# A minibinder for an actinomycete transposase

The target was a transposase from Actinomycetes, or possibly a single domain of one. Transposases are enzymes that move segments of DNA. The binding site was largely helical, a stretch of nonpolar side chains with acidic and basic residues among them.

Target sequence: MSCRAAVGVMRLSMRSKGLPEIPAQTAAVARAAFPQGSLAIRVRDRLAEVFADEPFADAFGVRGAPGLPPGVLSLVTVLQFAEDLTDRQAAAMAVRAIDWKYALGAELTDTGFDASVLSRFRTRLAGHGMERVVFDRLLEHCKDGGLVTAGASSAPIPPM

The starting binder, 63 residues long: DDHDGDDDDDARQSFKLFILSILRNYLAETPRERRKIVRNLRRLAKETKNPEIRRRALEAIAR

The binder's first helix lay against the target's Val78, Phe81, Ala82, Phe135 and Leu138. The following loop and second helix formed salt bridges with the target's Arg42, Arg46, Glu83 and Asp84. All complexes were modelled, and every binding outcome was predicted from them rather than measured. Each mutant was compared with the parent sequence, meaning the best design up to that point.

## Tyr26→Arg

The binder's Tyr26, in the first helix, rested against the target's Leu47 and Leu147. With arginine there, predicted affinity was lower, and the change was dropped. The new side chain touched the target's Cys142 instead; its charged tip was probably a poor partner for the leucines.

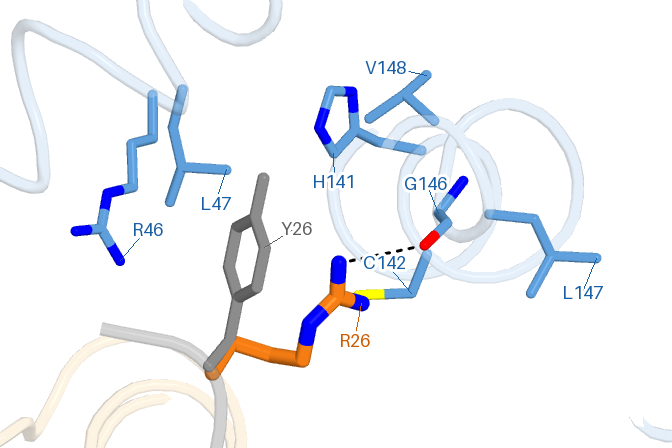
Tyr26→Arg near the target's Leu47, Cys142 and Leu147, with the old side chain gray, the new one orange and target residues blue. In every panel, a dashed line is a polar contact in that particular model; the text follows the consensus of the predictions, so the two can differ.

## Phe18→Tyr

This change added a hydroxyl to the binder's Phe18, a first-helix residue lying against the target's Phe135, Leu138 and Leu139. Predicted affinity fell, so the parent sequence stayed. The binder shifted, and tyrosine met the target's Phe135 and Met160 but neither leucine. The longer side chain may not have fitted the same space.

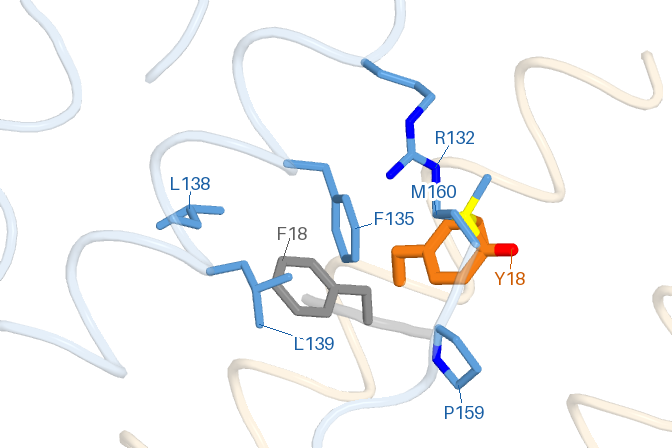
Phe18→Tyr with the target's Phe135, Leu138, Leu139 and Met160.

## Phe18→Leu/Glu33→Trp/Lys36→Glu

Along with Phe18, this mutant altered the binder's second helix, where Glu33 touched the target's Leu39 and paired with its Arg42, and Lys36 paired with the target's Glu83. By the model, the mutant was far less likely to bind, and it was discarded. It could not be placed reliably on the target. Removing salt bridges and setting an acid near Glu83 were plausible causes, though no change was tested alone.

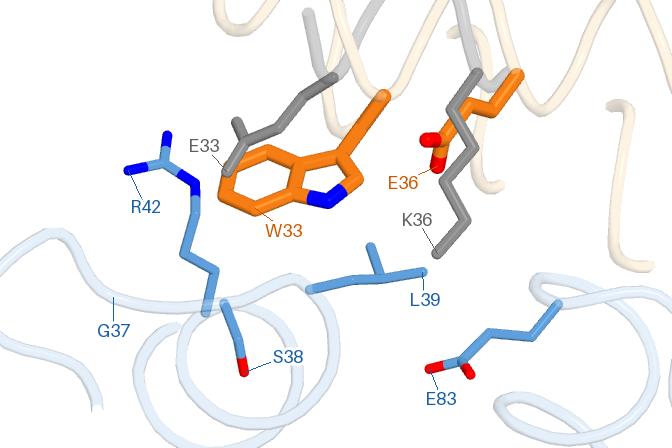
Glu33→Trp/Lys36→Glu with the target's Leu39, Arg42 and Glu83.

## Ala11→Arg

Early in the binder's first helix, Ala11 made no consistent contact with the target. Arginine left predicted affinity about the same and was not kept. It formed a salt bridge with the target's Glu131, which perhaps only repaid the cost of drawing both charges out of water.

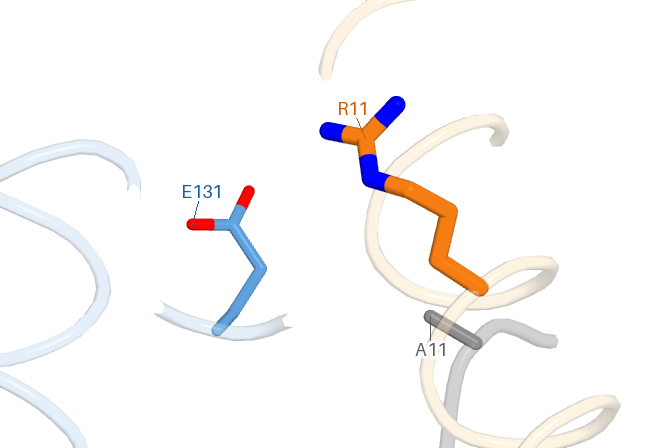
Ala11→Arg with the target's Glu131.

## Phe18→Leu/Glu29→Tyr/Arg56→Tyr

Besides Phe18, this mutant replaced the binder's loop residue Glu29, salt-bridged to the target's Arg42 and Arg46, and its third-helix Arg56, which grazed the target's Ile157 and Pro158. Predicted affinity fell steeply, and the parent sequence was retained.

The new Leu18 reached the target's Phe135 and Pro158 but not its leucines. Tyr29 still touched the target's arginines, hydrogen-bonding to Arg46, and Tyr56 lay along the target's prolines. Lost charge pairing may have mattered, but its effect could not be separated from the rest.

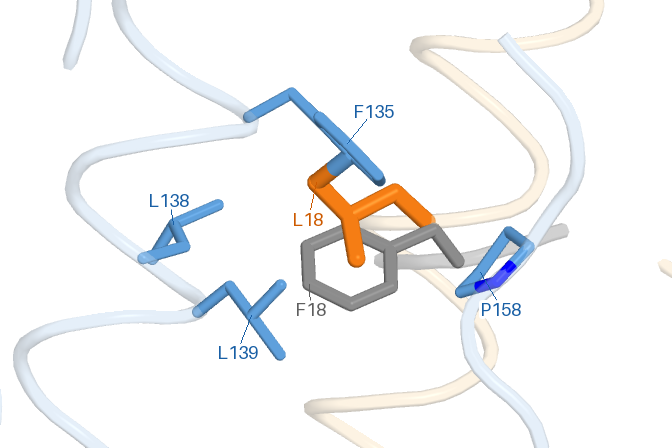
Phe18→Leu with the target's Phe135, Leu138, Leu139 and Pro158.

## Asn40→Ser

In the binder's second helix, Asn40 hydrogen-bonded to the backbone of the target's Ala82. With serine, predicted affinity rose, and this mutant became the parent sequence. Ser40 bonded to the backbone of the target's Phe81 and touched its Asp84. The binder shifted, bringing its Leu20 against the target's Phe81 and its Leu23 against the target's Val78. The shorter side chain probably let the helices settle differently while still supplying a hydrogen bond.

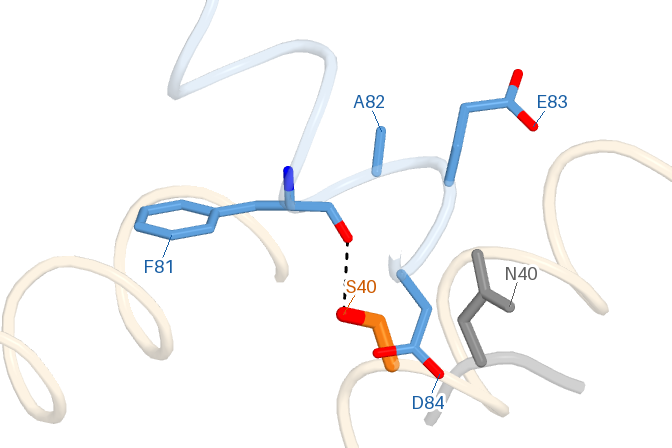
Asn40→Ser with the target's Phe81, Ala82, Glu83 and Asp84.

## Lys16→Gln

The binder's Lys16, in the first helix, lay against the target's Phe81. Predicted affinity was much lower with glutamine, so lysine stayed. Glutamine kept that contact and added a hydrogen bond to the Phe81 backbone, but the binder moved. Its Ser40 lost the bond to that backbone, and its Leu20 and Leu23 lost their newly gained contacts. The penalty probably came from this rearrangement more than from any strict need for lysine.

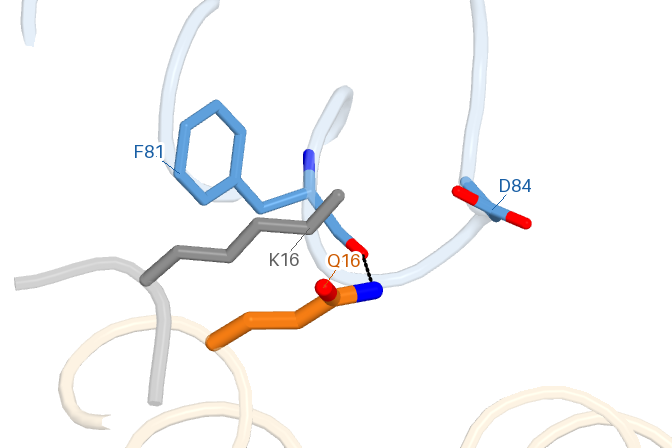
Lys16→Gln with the target's Phe81 and Asp84.

## Arg39→His

The binder's Arg39, in the second helix, only brushed the target's Glu83 and Asp84. The histidine mutant was far less likely to bind, by the model, and was set aside. Histidine made no lasting contact, and the binder took up a different position. Such light initial contacts did not explain so large an effect, although arginine's charge may have attracted the acidic pair from a distance.

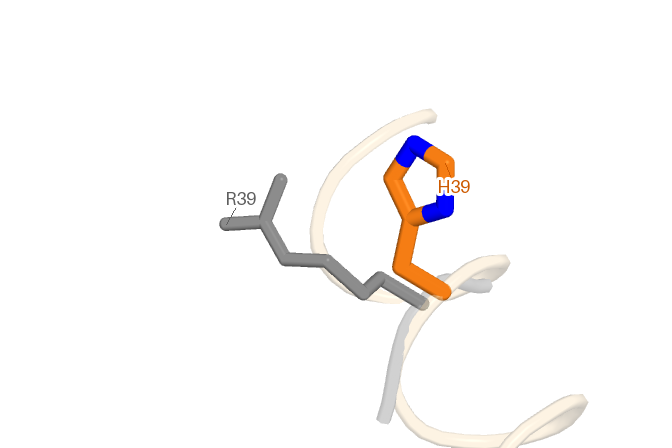
Arg39→His, with the old binder laid onto the new pose and no target residue near enough to draw.

## Tyr26→Asn

By now the binder's Tyr26 touched the target's Leu147 and Ala150, and its backbone hydrogen-bonded to the target's Thr149. Predicted affinity was higher with asparagine, and the change was carried forward. Asn26 touched the target's Leu147 and Val148 and bonded to the Val148 backbone, while its own backbone bonded to the target's Arg46. As the binder shifted, its Ile37 reached the target's Ala82. A small, neutral amide may have suited this target loop better than either tyrosine or arginine.

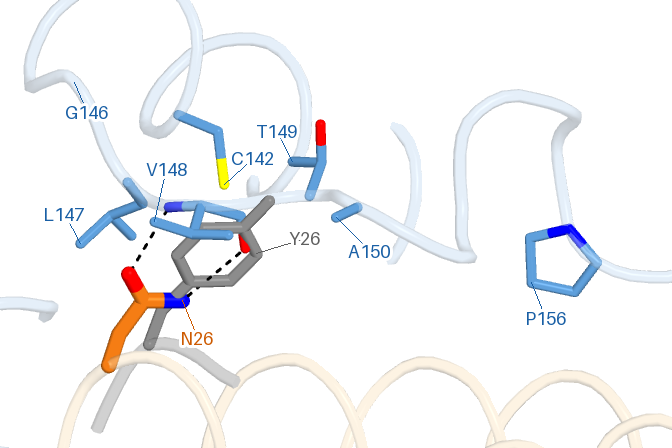
Tyr26→Asn with the target's Leu147, Val148, Thr149 and Ala150.

## Glu33→Ser/Arg39→Leu/Ile53→Val

The binder's Glu33 engaged the target's Leu39 and Arg42, while its Arg39 now bonded to the backbone of the target's Glu83 and paired with Asp84. Ile53, in the binder's third helix, had no regular target partner. Predicted affinity fell sharply, and none of the changes was kept. The model found no dependable arrangement for the complex. Loss of the salt bridges seemed the likeliest cause, though the changes were not separated.

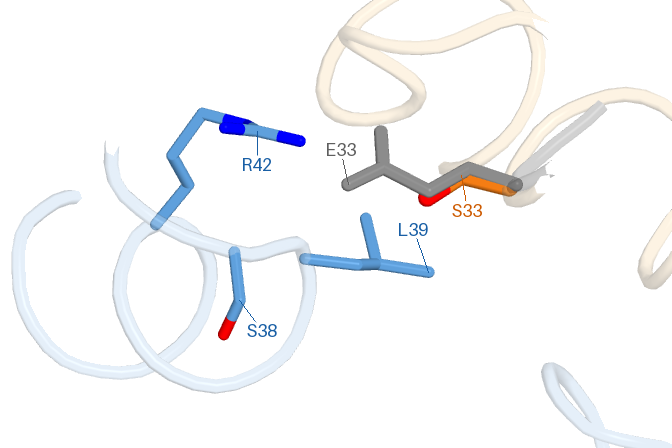
Glu33→Ser, with the mutant laid onto the parent's pose beside the target's Ser38, Leu39 and Arg42.

## Arg12→Trp/Ile19→Thr/Ile22→Phe

These changes all lay in the binder's first helix. Arg12 skimmed the target's Arg122 and Glu131, Ile19 touched the target's Val78 and Phe81, and Ile22 met the target's Leu138, Cys142 and Thr149. Predicted affinity rose, making this mutant the parent sequence.

The binder shifted, and Trp12 spread across the target's Thr77, Phe81, Arg122, Leu125 and Glu131. Thr19 kept isoleucine's partners, and Phe22 reached the target's Leu47 as well as Leu138 and Cys142. The binder's Asn26 lost its bond to the target's Val148. Broader aromatic packing probably outweighed that loss, although credit belonged to the changes as a set.

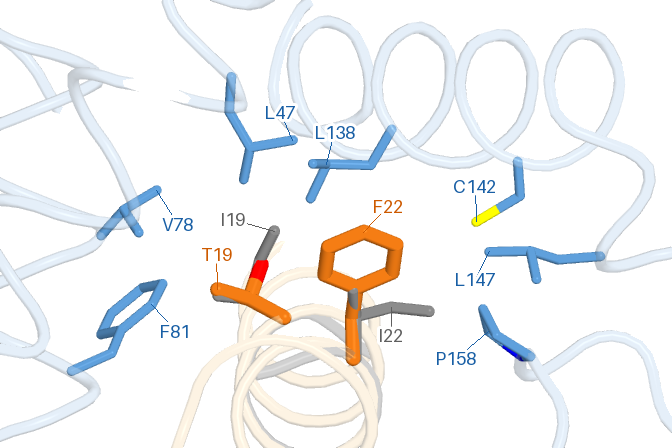
Ile19→Thr/Ile22→Phe with the target's Leu47, Val78, Phe81, Leu138 and Cys142.

## Lys16→Gln in the new parent sequence

The binder's Lys16, still against the target's Phe81, was again replaced by glutamine. Predicted affinity was essentially unchanged, and lysine was retained. Glutamine held the same contact, this time without moving the binder. The intervening changes may have steadied the interface, making a once costly substitution tolerable.

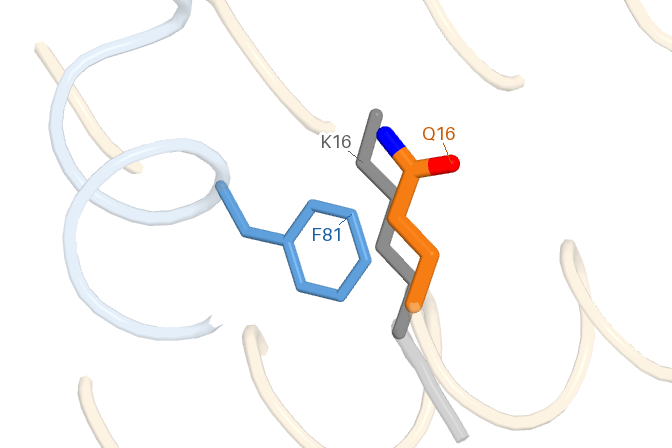
Lys16→Gln with the target's Phe81.

## Ile37→Leu

The binder's Ile37, in the second helix, touched the target's Ala82. The leucine mutant was about as likely to bind, by the model, and was not adopted. Leucine also reached the target's Leu39, but the binder's Arg39 lost its bonds to the target's Glu83 and Asp84. Gain and loss may have cancelled.

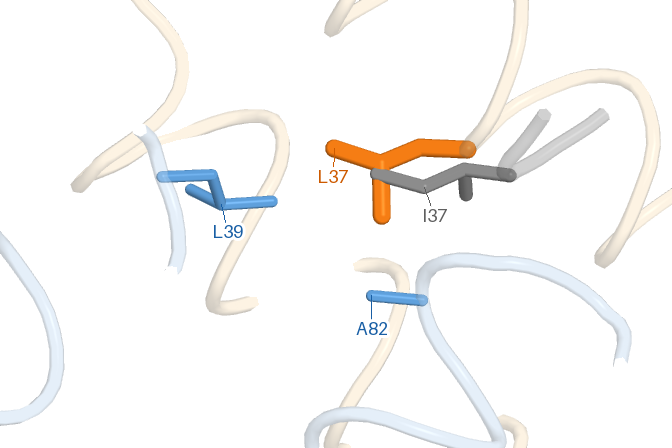
Ile37→Leu with the target's Leu39 and Ala82.

## Ser14→Ala/Leu27→Met/Lys36→Gln

In the binder's first helix, Ser14 had no stable contact, whereas Leu27 nestled among the target's Arg42, Val43, Arg46 and Leu47. The binder's Lys36 paired with the target's Glu83. Predicted affinity held roughly level, and the parent sequence stayed. Ala14 remained uninvolved, Met27 preserved most of leucine's contacts, and Gln36 touched Glu83 without a salt bridge. The binder's Arg39 again lost its polar bonds. Methionine was apparently an adequate nonpolar substitute.

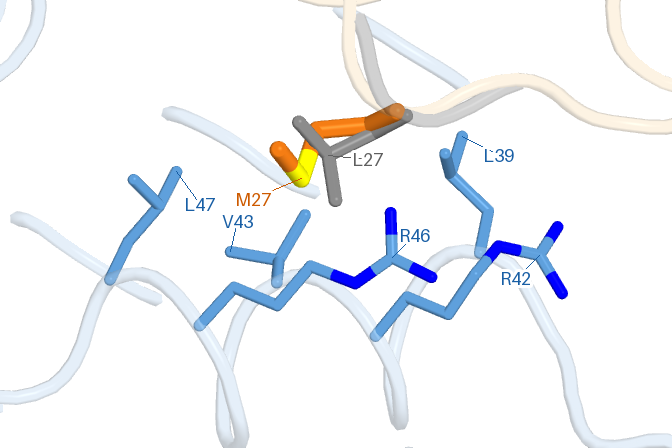
Leu27→Met with the target's Arg42, Val43, Arg46 and Leu47.

## Trp12→Tyr/Phe18→Ser/Asn25→Arg

Along the binder's first helix, Trp12 covered the patch around the target's Phe81 and Arg122, Phe18 touched the target's Phe135 and Leu138, and Asn25 had no consistent partner. Predicted affinity hardly moved, and the changes were not carried forward. Tyr12 gave up the target's Thr77 and Leu125, Ser18 touched only Phe135, and Arg25 found no partner. The contacts did not explain why this thinner packing was tolerated.

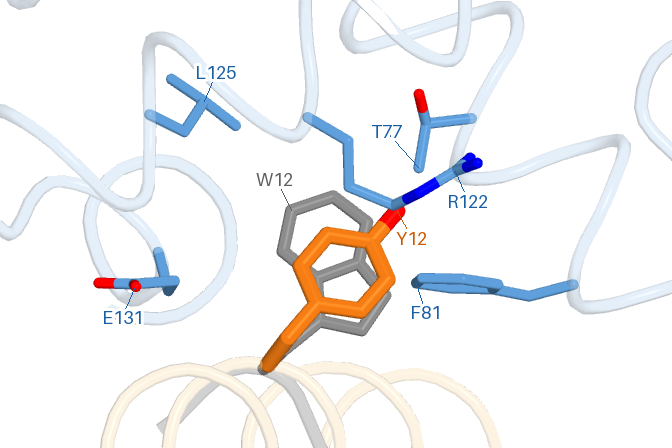
Trp12→Tyr with the target's Thr77, Phe81, Arg122, Leu125 and Glu131.

## Lys36→Gln

The binder's Lys36, salt-bridged to the target's Glu83, was next changed alone. Predicted affinity stayed about the same, and lysine remained. Glutamine touched Glu83 and hydrogen-bonded to its backbone, while the binder's Arg39 lost its bonds to the target's Glu83 and Asp84. These salt bridges seemed dispensable in this parent sequence, perhaps because the new bond compensated.

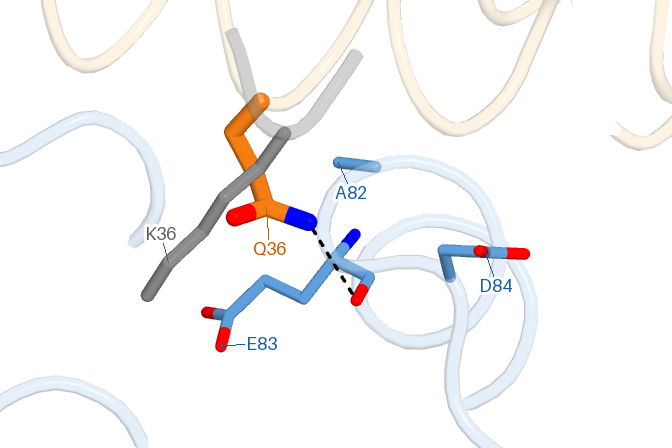
Lys36→Gln with the target's Ala82, Glu83 and Asp84.

## Ala11→Leu/Leu20→Met/Arg56→Leu

The binder's Ala11 now touched the target's Glu131, its Leu20 rested on the target's Phe81, and its Arg56 made no sustained contact. Predicted affinity was lower, and the mutant was dropped. Leu11 kept alanine's contact, Met20 added the target's Ala82, and Leu56 stayed uninvolved. However, the binder's Trp12 and Phe15 left the target's Thr77, and its Thr19 left Phe81. The new first-helix side chains may together have disturbed their neighbours' fit.

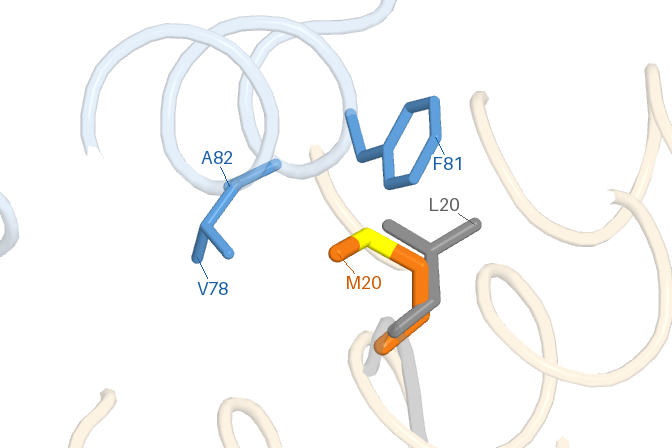
Leu20→Met with the target's Val78, Phe81 and Ala82.

## The final design

The best design carried Arg12→Trp/Ile19→Thr/Ile22→Phe/Tyr26→Asn/Asn40→Ser. Its predicted affinity was far higher than that of the starting binder, and its interface was modelled with confidence.

Final sequence: DDHDGDDDDDAWQSFKLFTLSFLRNNLAETPRERRKIVRSLRRLAKETKNPEIRRRALEAIAR

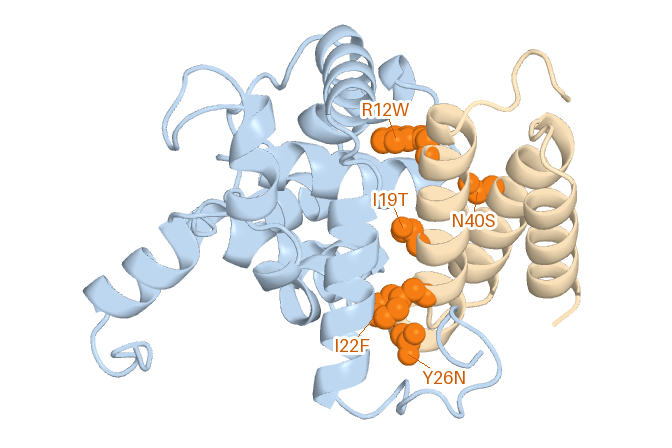
The whole final complex, with the target pale blue, the binder pale orange and side chains that differ from the start as orange spheres.

## What this target wants from a binder

The predictions favored a first helix presenting a broad nonpolar face. Binder positions 12, 15, 16, 19 and 20 gathered around the target's Phe81, while 18, 22 and 27 extended the interface from the target's Phe135 to its Val43. Aromatic side chains at 12 and 22 were favored in combination with threonine at 19, and leucine or methionine served at 27. Small, neutral hydrogen-bonding residues were preferred at two binder positions: serine at 40, which reached the target's backbone, and asparagine at 26, although its bond to the target's Val148 did not persist.

Around this face, the favored designs matched the target's charges, with acids at binder positions 29 and 33 facing the Arg42 and Arg46 patch, and bases at 36, 39 and 43 facing Glu83 and Asp84. Glutamine was acceptable at 36. The predictions argued against arginine at 26, tyrosine at 18, histidine at 39 and combinations that stripped charges from 29, 33 or 39. Tolerance also depended on the surrounding sequence: glutamine at 16 greatly lowered predicted affinity in one parent sequence and made little difference in another.